Side-chain replacements in a minibinder against a ParB/Sulfiredoxin domain protein

The starting design was a helical minibinder of 78 residues, modelled with its fourth helix lying against a ParB/Sulfiredoxin domain-containing protein from Actinomycetota.

Target sequence, possibly one domain of the full protein: MTADQRFDLASARRAGERDELGAWVAEFLASPGSDNAELGEILSDQDLWWLGPVQVPIDQLHRLAGPPGDPVLVPVKDEDWRDDVEDLEEKVEEGWEPPPVVVTWRDDQMVLEDGNHRVEGMRRAGEREAWAVIGFHDPEHRERFRVPRS

Starting binder sequence: GSMTLEEFERVLEELRERYPDDVELGKSEPVYEAIAELVREGRRITKADINAAFAALGSKAFFLYYALRRAVRERAAR

On binder helix 4, Phe62 sat against target Leu88, Trp96 and Pro99, while Phe63, Tyr66, Ala67 and Arg70 followed the target loop from Ser31 to Asp35. Binder Lys47, Arg69 and Arg73 faced an acidic stretch formed by target Asp80, Asp84 and Asp87. To one side, the binder segment from Tyr19 to Glu24 met the target's N-terminal residues.

All the complexes here were computer models, so each binding outcome is a prediction and not a measurement. Every variant was built on and compared with the best design so far, which I call the template.

The first variant changed Phe54 to Tyr in binder helix 3, where the phenylalanine only grazed target Lys91. It ranked far lower than the template and could not be placed reliably on the target. So slight a contact does not explain the drop, though the added hydroxyl may have disturbed the binder's own packing.

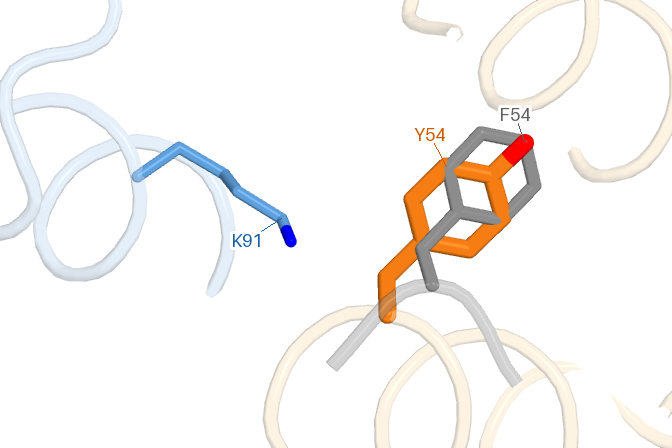
Phe54 to Tyr near target Lys91, overlaid on the template's pose, with the old side chain gray, the new one orange and target residues blue. Only one of the repeated predictions is pictured each time, with dashes for its possible hydrogen bonds; only those that persist from model to model count as bonds in the text.

Next came Tyr19 to Phe, in the loop after binder helix 1. The tyrosine rested against target Arg6, Phe7 and Pro32. Predicted binding was much weaker, with no dependable bound arrangement. Only the hydroxyl had been removed, which suggests that it mattered, although it showed no hydrogen bond to the target.

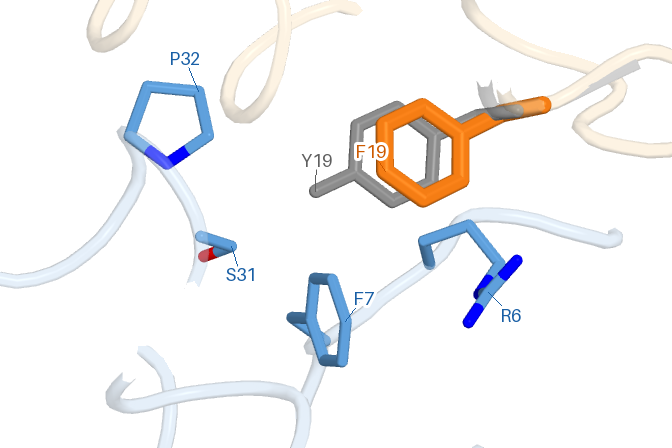
Tyr19 to Phe on the template's pose, with target Arg6, Phe7, Ser31 and Pro32.

Lys60 to Tyr altered a binder loop residue that lightly brushed target Gln5, Glu94, Gly95 and Trp96. Predicted affinity decreased sharply, and the binder's position became uncertain. A flexible, positive side chain probably suited the neighbourhood of target Glu94 better than a rigid ring did.

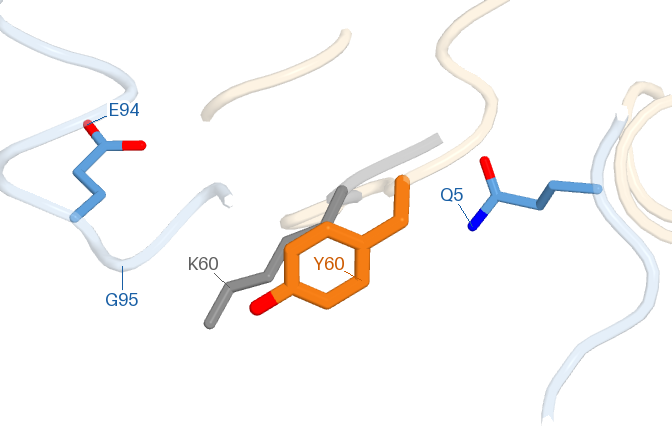
Lys60 to Tyr, superposed on the template beside target Gln5, Glu94 and Gly95.

Binder Asp22 lay against target Arg6 and hydrogen bonded to its backbone. Changing Asp22 to Pro gave a variant that ranked far lower and had no well-defined docking. Proline lacks a hydrogen-bonding side chain and restricts the backbone, so it may also have upset the adjacent backbone pairing of binder Val23 with target Asp4.

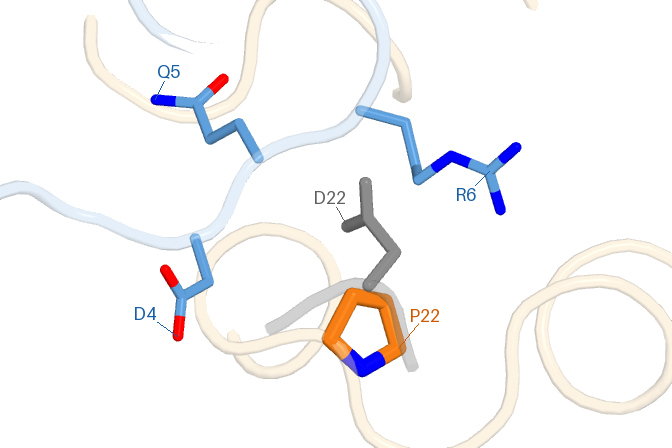
Asp22 to Pro in the template's pose, alongside target Asp4, Gln5 and Arg6.

Tyr19 to Trp put a larger ring where the binder's tyrosine met target Arg6, Phe7 and Pro32. The result was a large decrease in predicted affinity. The model was too uncertain to read new contacts from, but the indole may have been too bulky for this site.

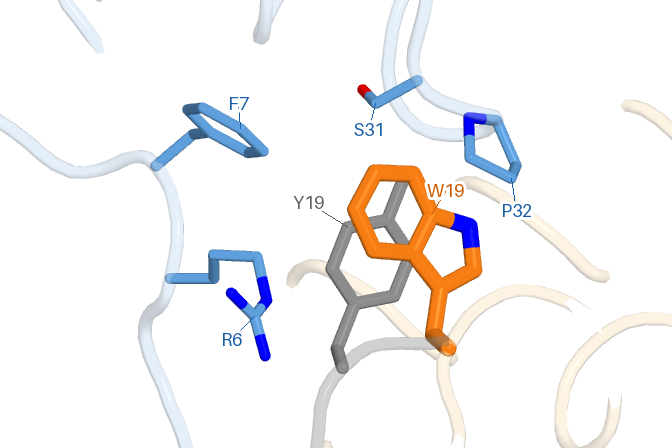
Tyr19 to Trp, with target Arg6, Phe7, Ser31 and Pro32.

In binder helix 4, Phe63 to Leu replaced a ring that touched target Arg6 and Phe7 as well as Ser31, Pro32 and Gly33. Predicted binding became far weaker, and no convincing complex emerged. Leucine is hydrophobic too, but it probably lacked the reach and flat surface to span both target segments.

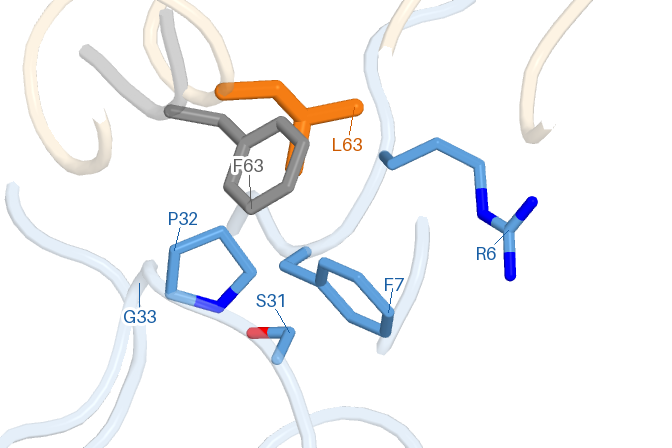
Phe63 to Leu, overlaid on the template among target Arg6, Phe7 and Ser31 through Gly33.

Tyr19 to Ile offered a branched aliphatic side chain in place of the ring lying on target Arg6, Phe7 and Pro32. This variant ranked far below the template, without a reliable placement. Taken with the Phe and Trp results, it suggests that the site depended on both the shape of tyrosine and its polar tip.

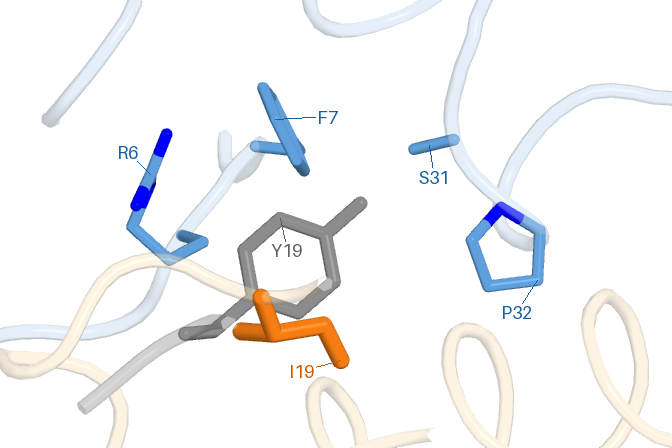
Tyr19 to Ile on the template's pose, next to target Arg6, Phe7, Ser31 and Pro32.

Tyr66 to Trp changed a binder helix 4 residue that lay on target Gly33 and Ser34 and hydrogen bonded to Asp35. Predicted affinity increased, and this variant became the template. The tryptophan kept target Gly33, gave up Ser34 and Asp35, and reached Asp84, Leu88 and His117. Elsewhere, binder Lys47 lost its salt bridge to target Asp84. Bridging from the target's loop to its helical surface apparently outweighed the lost polar interactions.

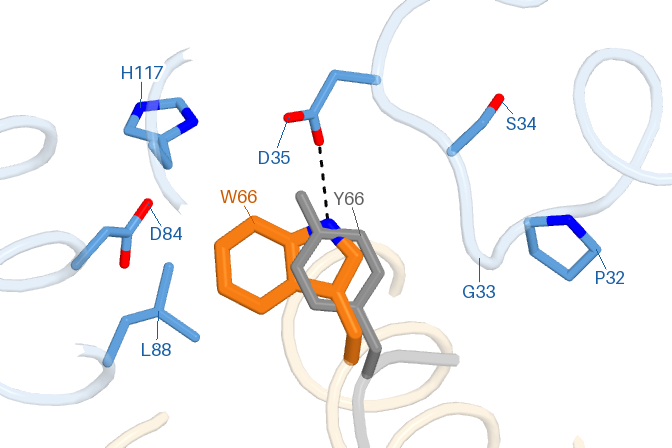
Tyr66 to Trp, with target Pro32 through Asp35, Asp84, Leu88 and His117.

With Trp66 in place, binder Phe62 nestled among target Leu88, Trp96, Pro98, Pro99 and Arg118. Phe62 to Pro made predicted binding much weaker and left the docking unresolved. The small proline ring probably left this largely hydrophobic patch uncovered.

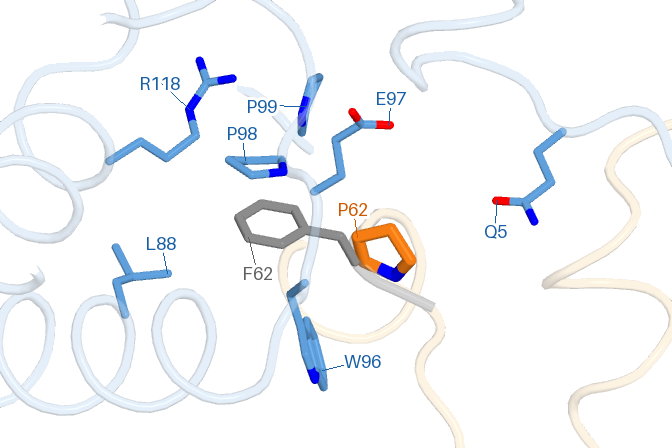
Phe62 to Pro, superposed on the template by target Leu88, Trp96, Pro98, Pro99 and Arg118.

Farther along the same helix, Arg73 to Pro replaced a residue that formed a salt bridge with target Asp84. The variant ranked far lower, and its bound position could not be trusted. Proline both removes the charge and tends to break a helix, and either could have been responsible.

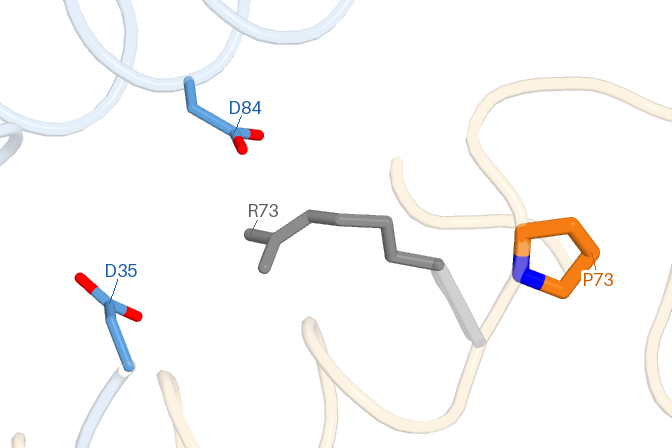
Arg73 to Pro in the template's pose, near target Asp35 and Asp84.

Leu15 to Phe enlarged a side chain in binder helix 1 that touched target Pro32. Predicted affinity fell steeply, with no clear binding mode. The ring may have crowded a spot where several binder residues already converged on that proline.

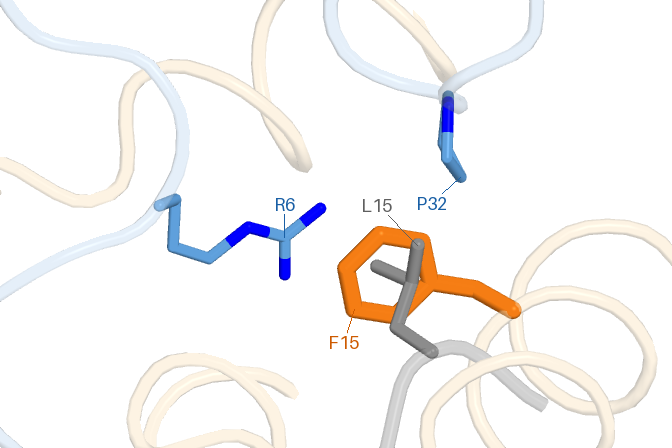
Leu15 to Phe, with target Arg6 and Pro32.

Phe63 to Trp enlarged the binder ring that, in this template, touched target Phe7, Ser31, Pro32 and Gly33. Predicted binding was stronger, and Trp63 was carried forward alongside Trp66. The indole kept those partners, reached target Phe28 and hydrogen bonded to Ser31. The fuller fit and the added bond probably account for the gain, even though binder Asn51 lost its hydrogen bond to target Asp87 and binder Trp66 lost contact with target Gly33.

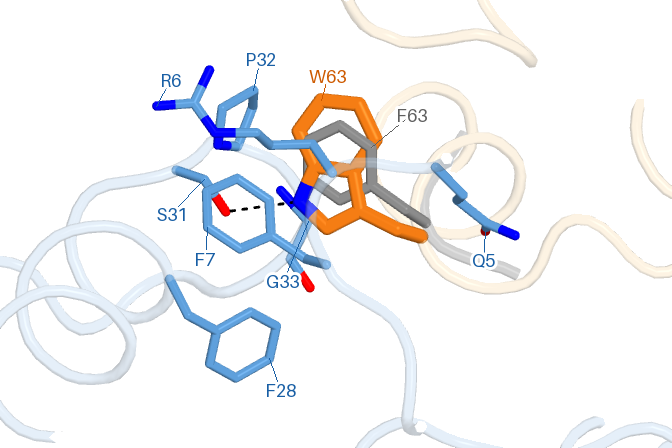
Phe63 to Trp among target Phe7, Phe28, Ser31, Pro32 and Gly33.

Phe62 to Arg introduced a charge where the binder's ring met target Leu88, Trp96, Pro98, Pro99 and Arg118. It ranked far below the new template and gave no credible complex. As with proline, losing the aromatic packing was a likely cause, perhaps compounded by repulsion from target Arg118.

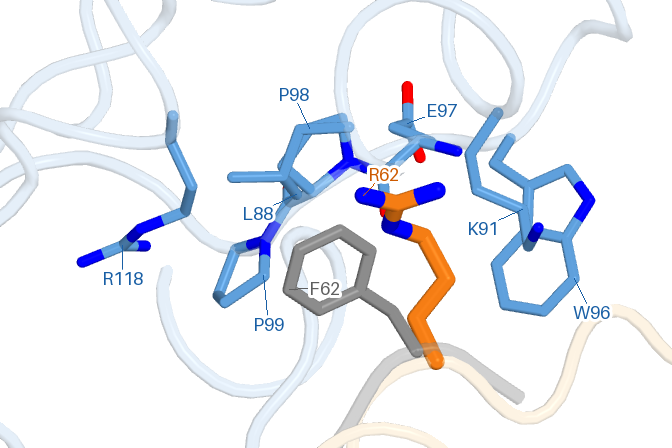
Phe62 to Arg, overlaid on the template with target Leu88, Trp96, Pro98, Pro99 and Arg118.

Asp21 to Leu changed a binder loop residue that had originally paired with target Arg6 but now only skimmed Thr2, Ala3 and Asp4. Predicted affinity decreased greatly, and the binder had no settled placement. Those faint contacts offer little explanation. Aspartate often stabilizes turns, so it may have been shaping the binder's loop.

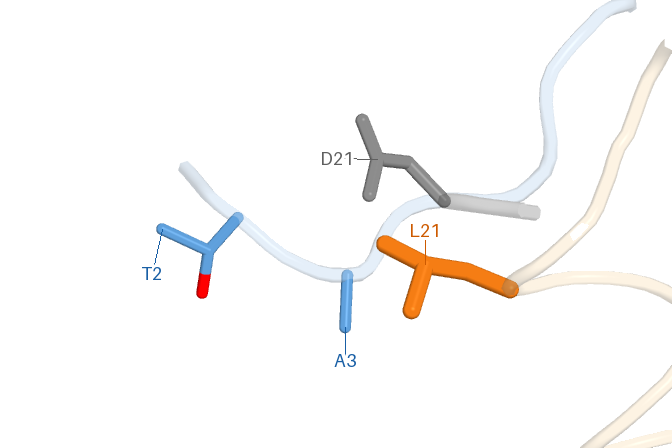
Asp21 to Leu on the template's pose, beside target Thr2 and Ala3.

By this stage binder Lys60 hydrogen bonded to the backbone of target Glu94 and lay against Trp96. With Lys60 to Phe, predicted binding was far weaker and the pose was unreliable. Phenylalanine cannot supply that bond, and the earlier tyrosine result also suggests that a ring was a poor substitute for a long chain ending in an amine.

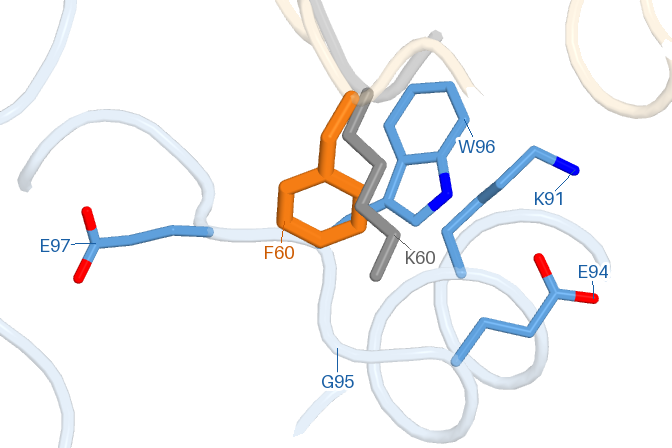
Lys60 to Phe, superposed on the template near target Lys91 and Glu94 through Glu97.

Phe54 to Ile revisited binder helix 3, where the ring now packed against target Trp96. The variant ranked much lower, with no trustworthy interface to inspect. Since tyrosine had also fared poorly, this position may have required a side chain both aromatic and nonpolar at its tip.

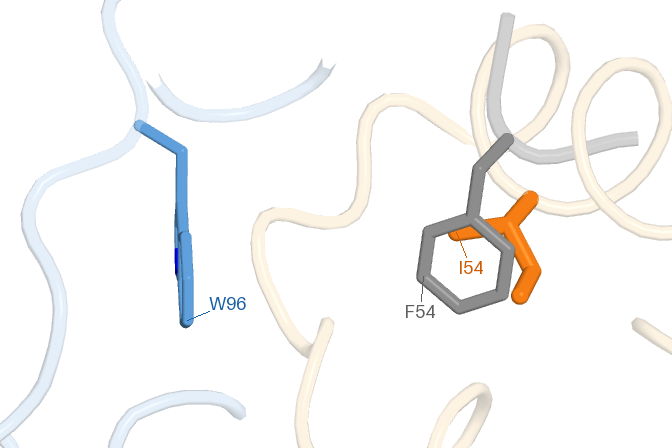
Phe54 to Ile, with target Trp96.

Glu24 to Lys reversed the charge of a binder helix 2 residue that touched target Gln5. A large drop in predicted affinity followed, and the docking became indeterminate. The Gln5 contact alone does not account for this, though a positive charge may have been unwelcome near target Arg6.

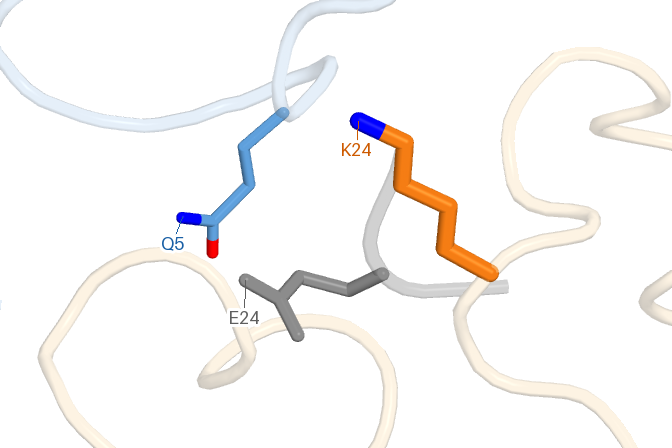
Glu24 to Lys in the template's pose, next to target Gln5.

Arg70 to His replaced a binder helix 4 residue that hydrogen bonded to the backbone of target Ser34 and formed a salt bridge with Asp35. This variant ranked far higher and became the template. The histidine hydrogen bonded to the backbone of target Pro32 and rested on Ser34 and Asp35, while binder Trp66 regained contact with target Gly33. A compact ring probably fitted this loop more closely than the long arginine, enough to outweigh the lost salt bridge.

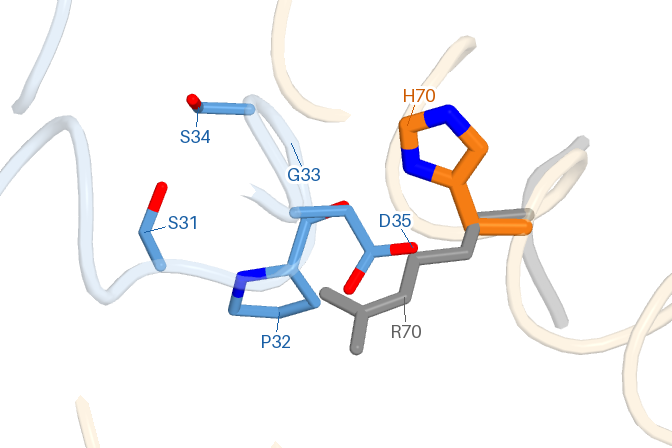
Arg70 to His along the target loop from Ser31 to Asp35.

Trp63 to Tyr exchanged the binder indole that contacted target Phe7, Phe28, Pro32 and Gly33 and hydrogen bonded to Ser31. Predicted binding was much weaker, so Trp63 stayed. The tyrosine touched target Arg6 and still covered Phe7 and the loop, but it lost Phe28 and the bond to Ser31.

The neighbouring contacts shifted too. Binder Asp22 traded its hydrogen bond with the backbone of target Arg6 for a salt bridge, and binder Glu24 packed against that arginine and bonded to its backbone. Binder Tyr19 lost target Phe7, and binder Val23 lost its backbone pairing with target Asp4. The new polar contacts apparently could not make up for these losses and the indole's fit.

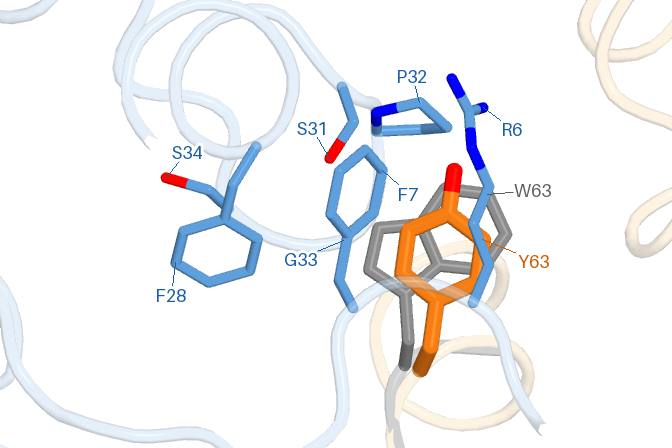
Trp63 to Tyr, with target Arg6, Phe7, Phe28 and Ser31 through Ser34.

The best design overall therefore carried Tyr66 to Trp, Phe63 to Trp and Arg70 to His, all on the target-facing side of helix 4. It ranked far higher than the starting design, and its interface was predicted with confidence.

Final binder sequence: GSMTLEEFERVLEELRERYPDDVELGKSEPVYEAIAELVREGRRITKADINAAFAALGSKAFWLYWALRHAVRERAAR

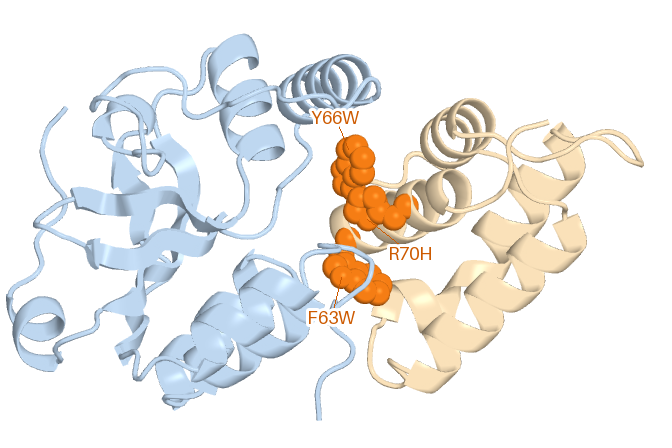
The whole final complex, with the target pale blue, the binder pale orange and the side chains that differ from the start as orange spheres.

Against this target, the predictions favored a helix presenting rings to the Ser31 to Asp35 loop and the hydrophobic surfaces beside it. Binder position 63 did best with tryptophan, which reached target Phe28 and bonded to Ser31. Position 66 preferred a tryptophan spanning target Gly33 and Leu88, and position 70 a histidine bonded to the loop's backbone. Phenylalanines at binder positions 54 and 62 covered the patch around target Trp96, with binder Lys60 at its edge.

Around that core, the favored design kept binder Tyr19 on target Phe7 and Pro32, and the acidic binder residues Asp21, Asp22 and Glu24 near the target's N-terminus. Binder Lys47, Arg69 and Arg73 paired with the acidic stretch of target Asp83, Asp84 and Asp87, although Lys47 and Arg69 were never varied. In the binder, the predictions argued against proline at 22, 62 or 73, positive charge at 24 or 62, aromatic rings at 15 or 60, leucine at 21, leucine or tyrosine at 63, and even conservative replacements at 19 and 54.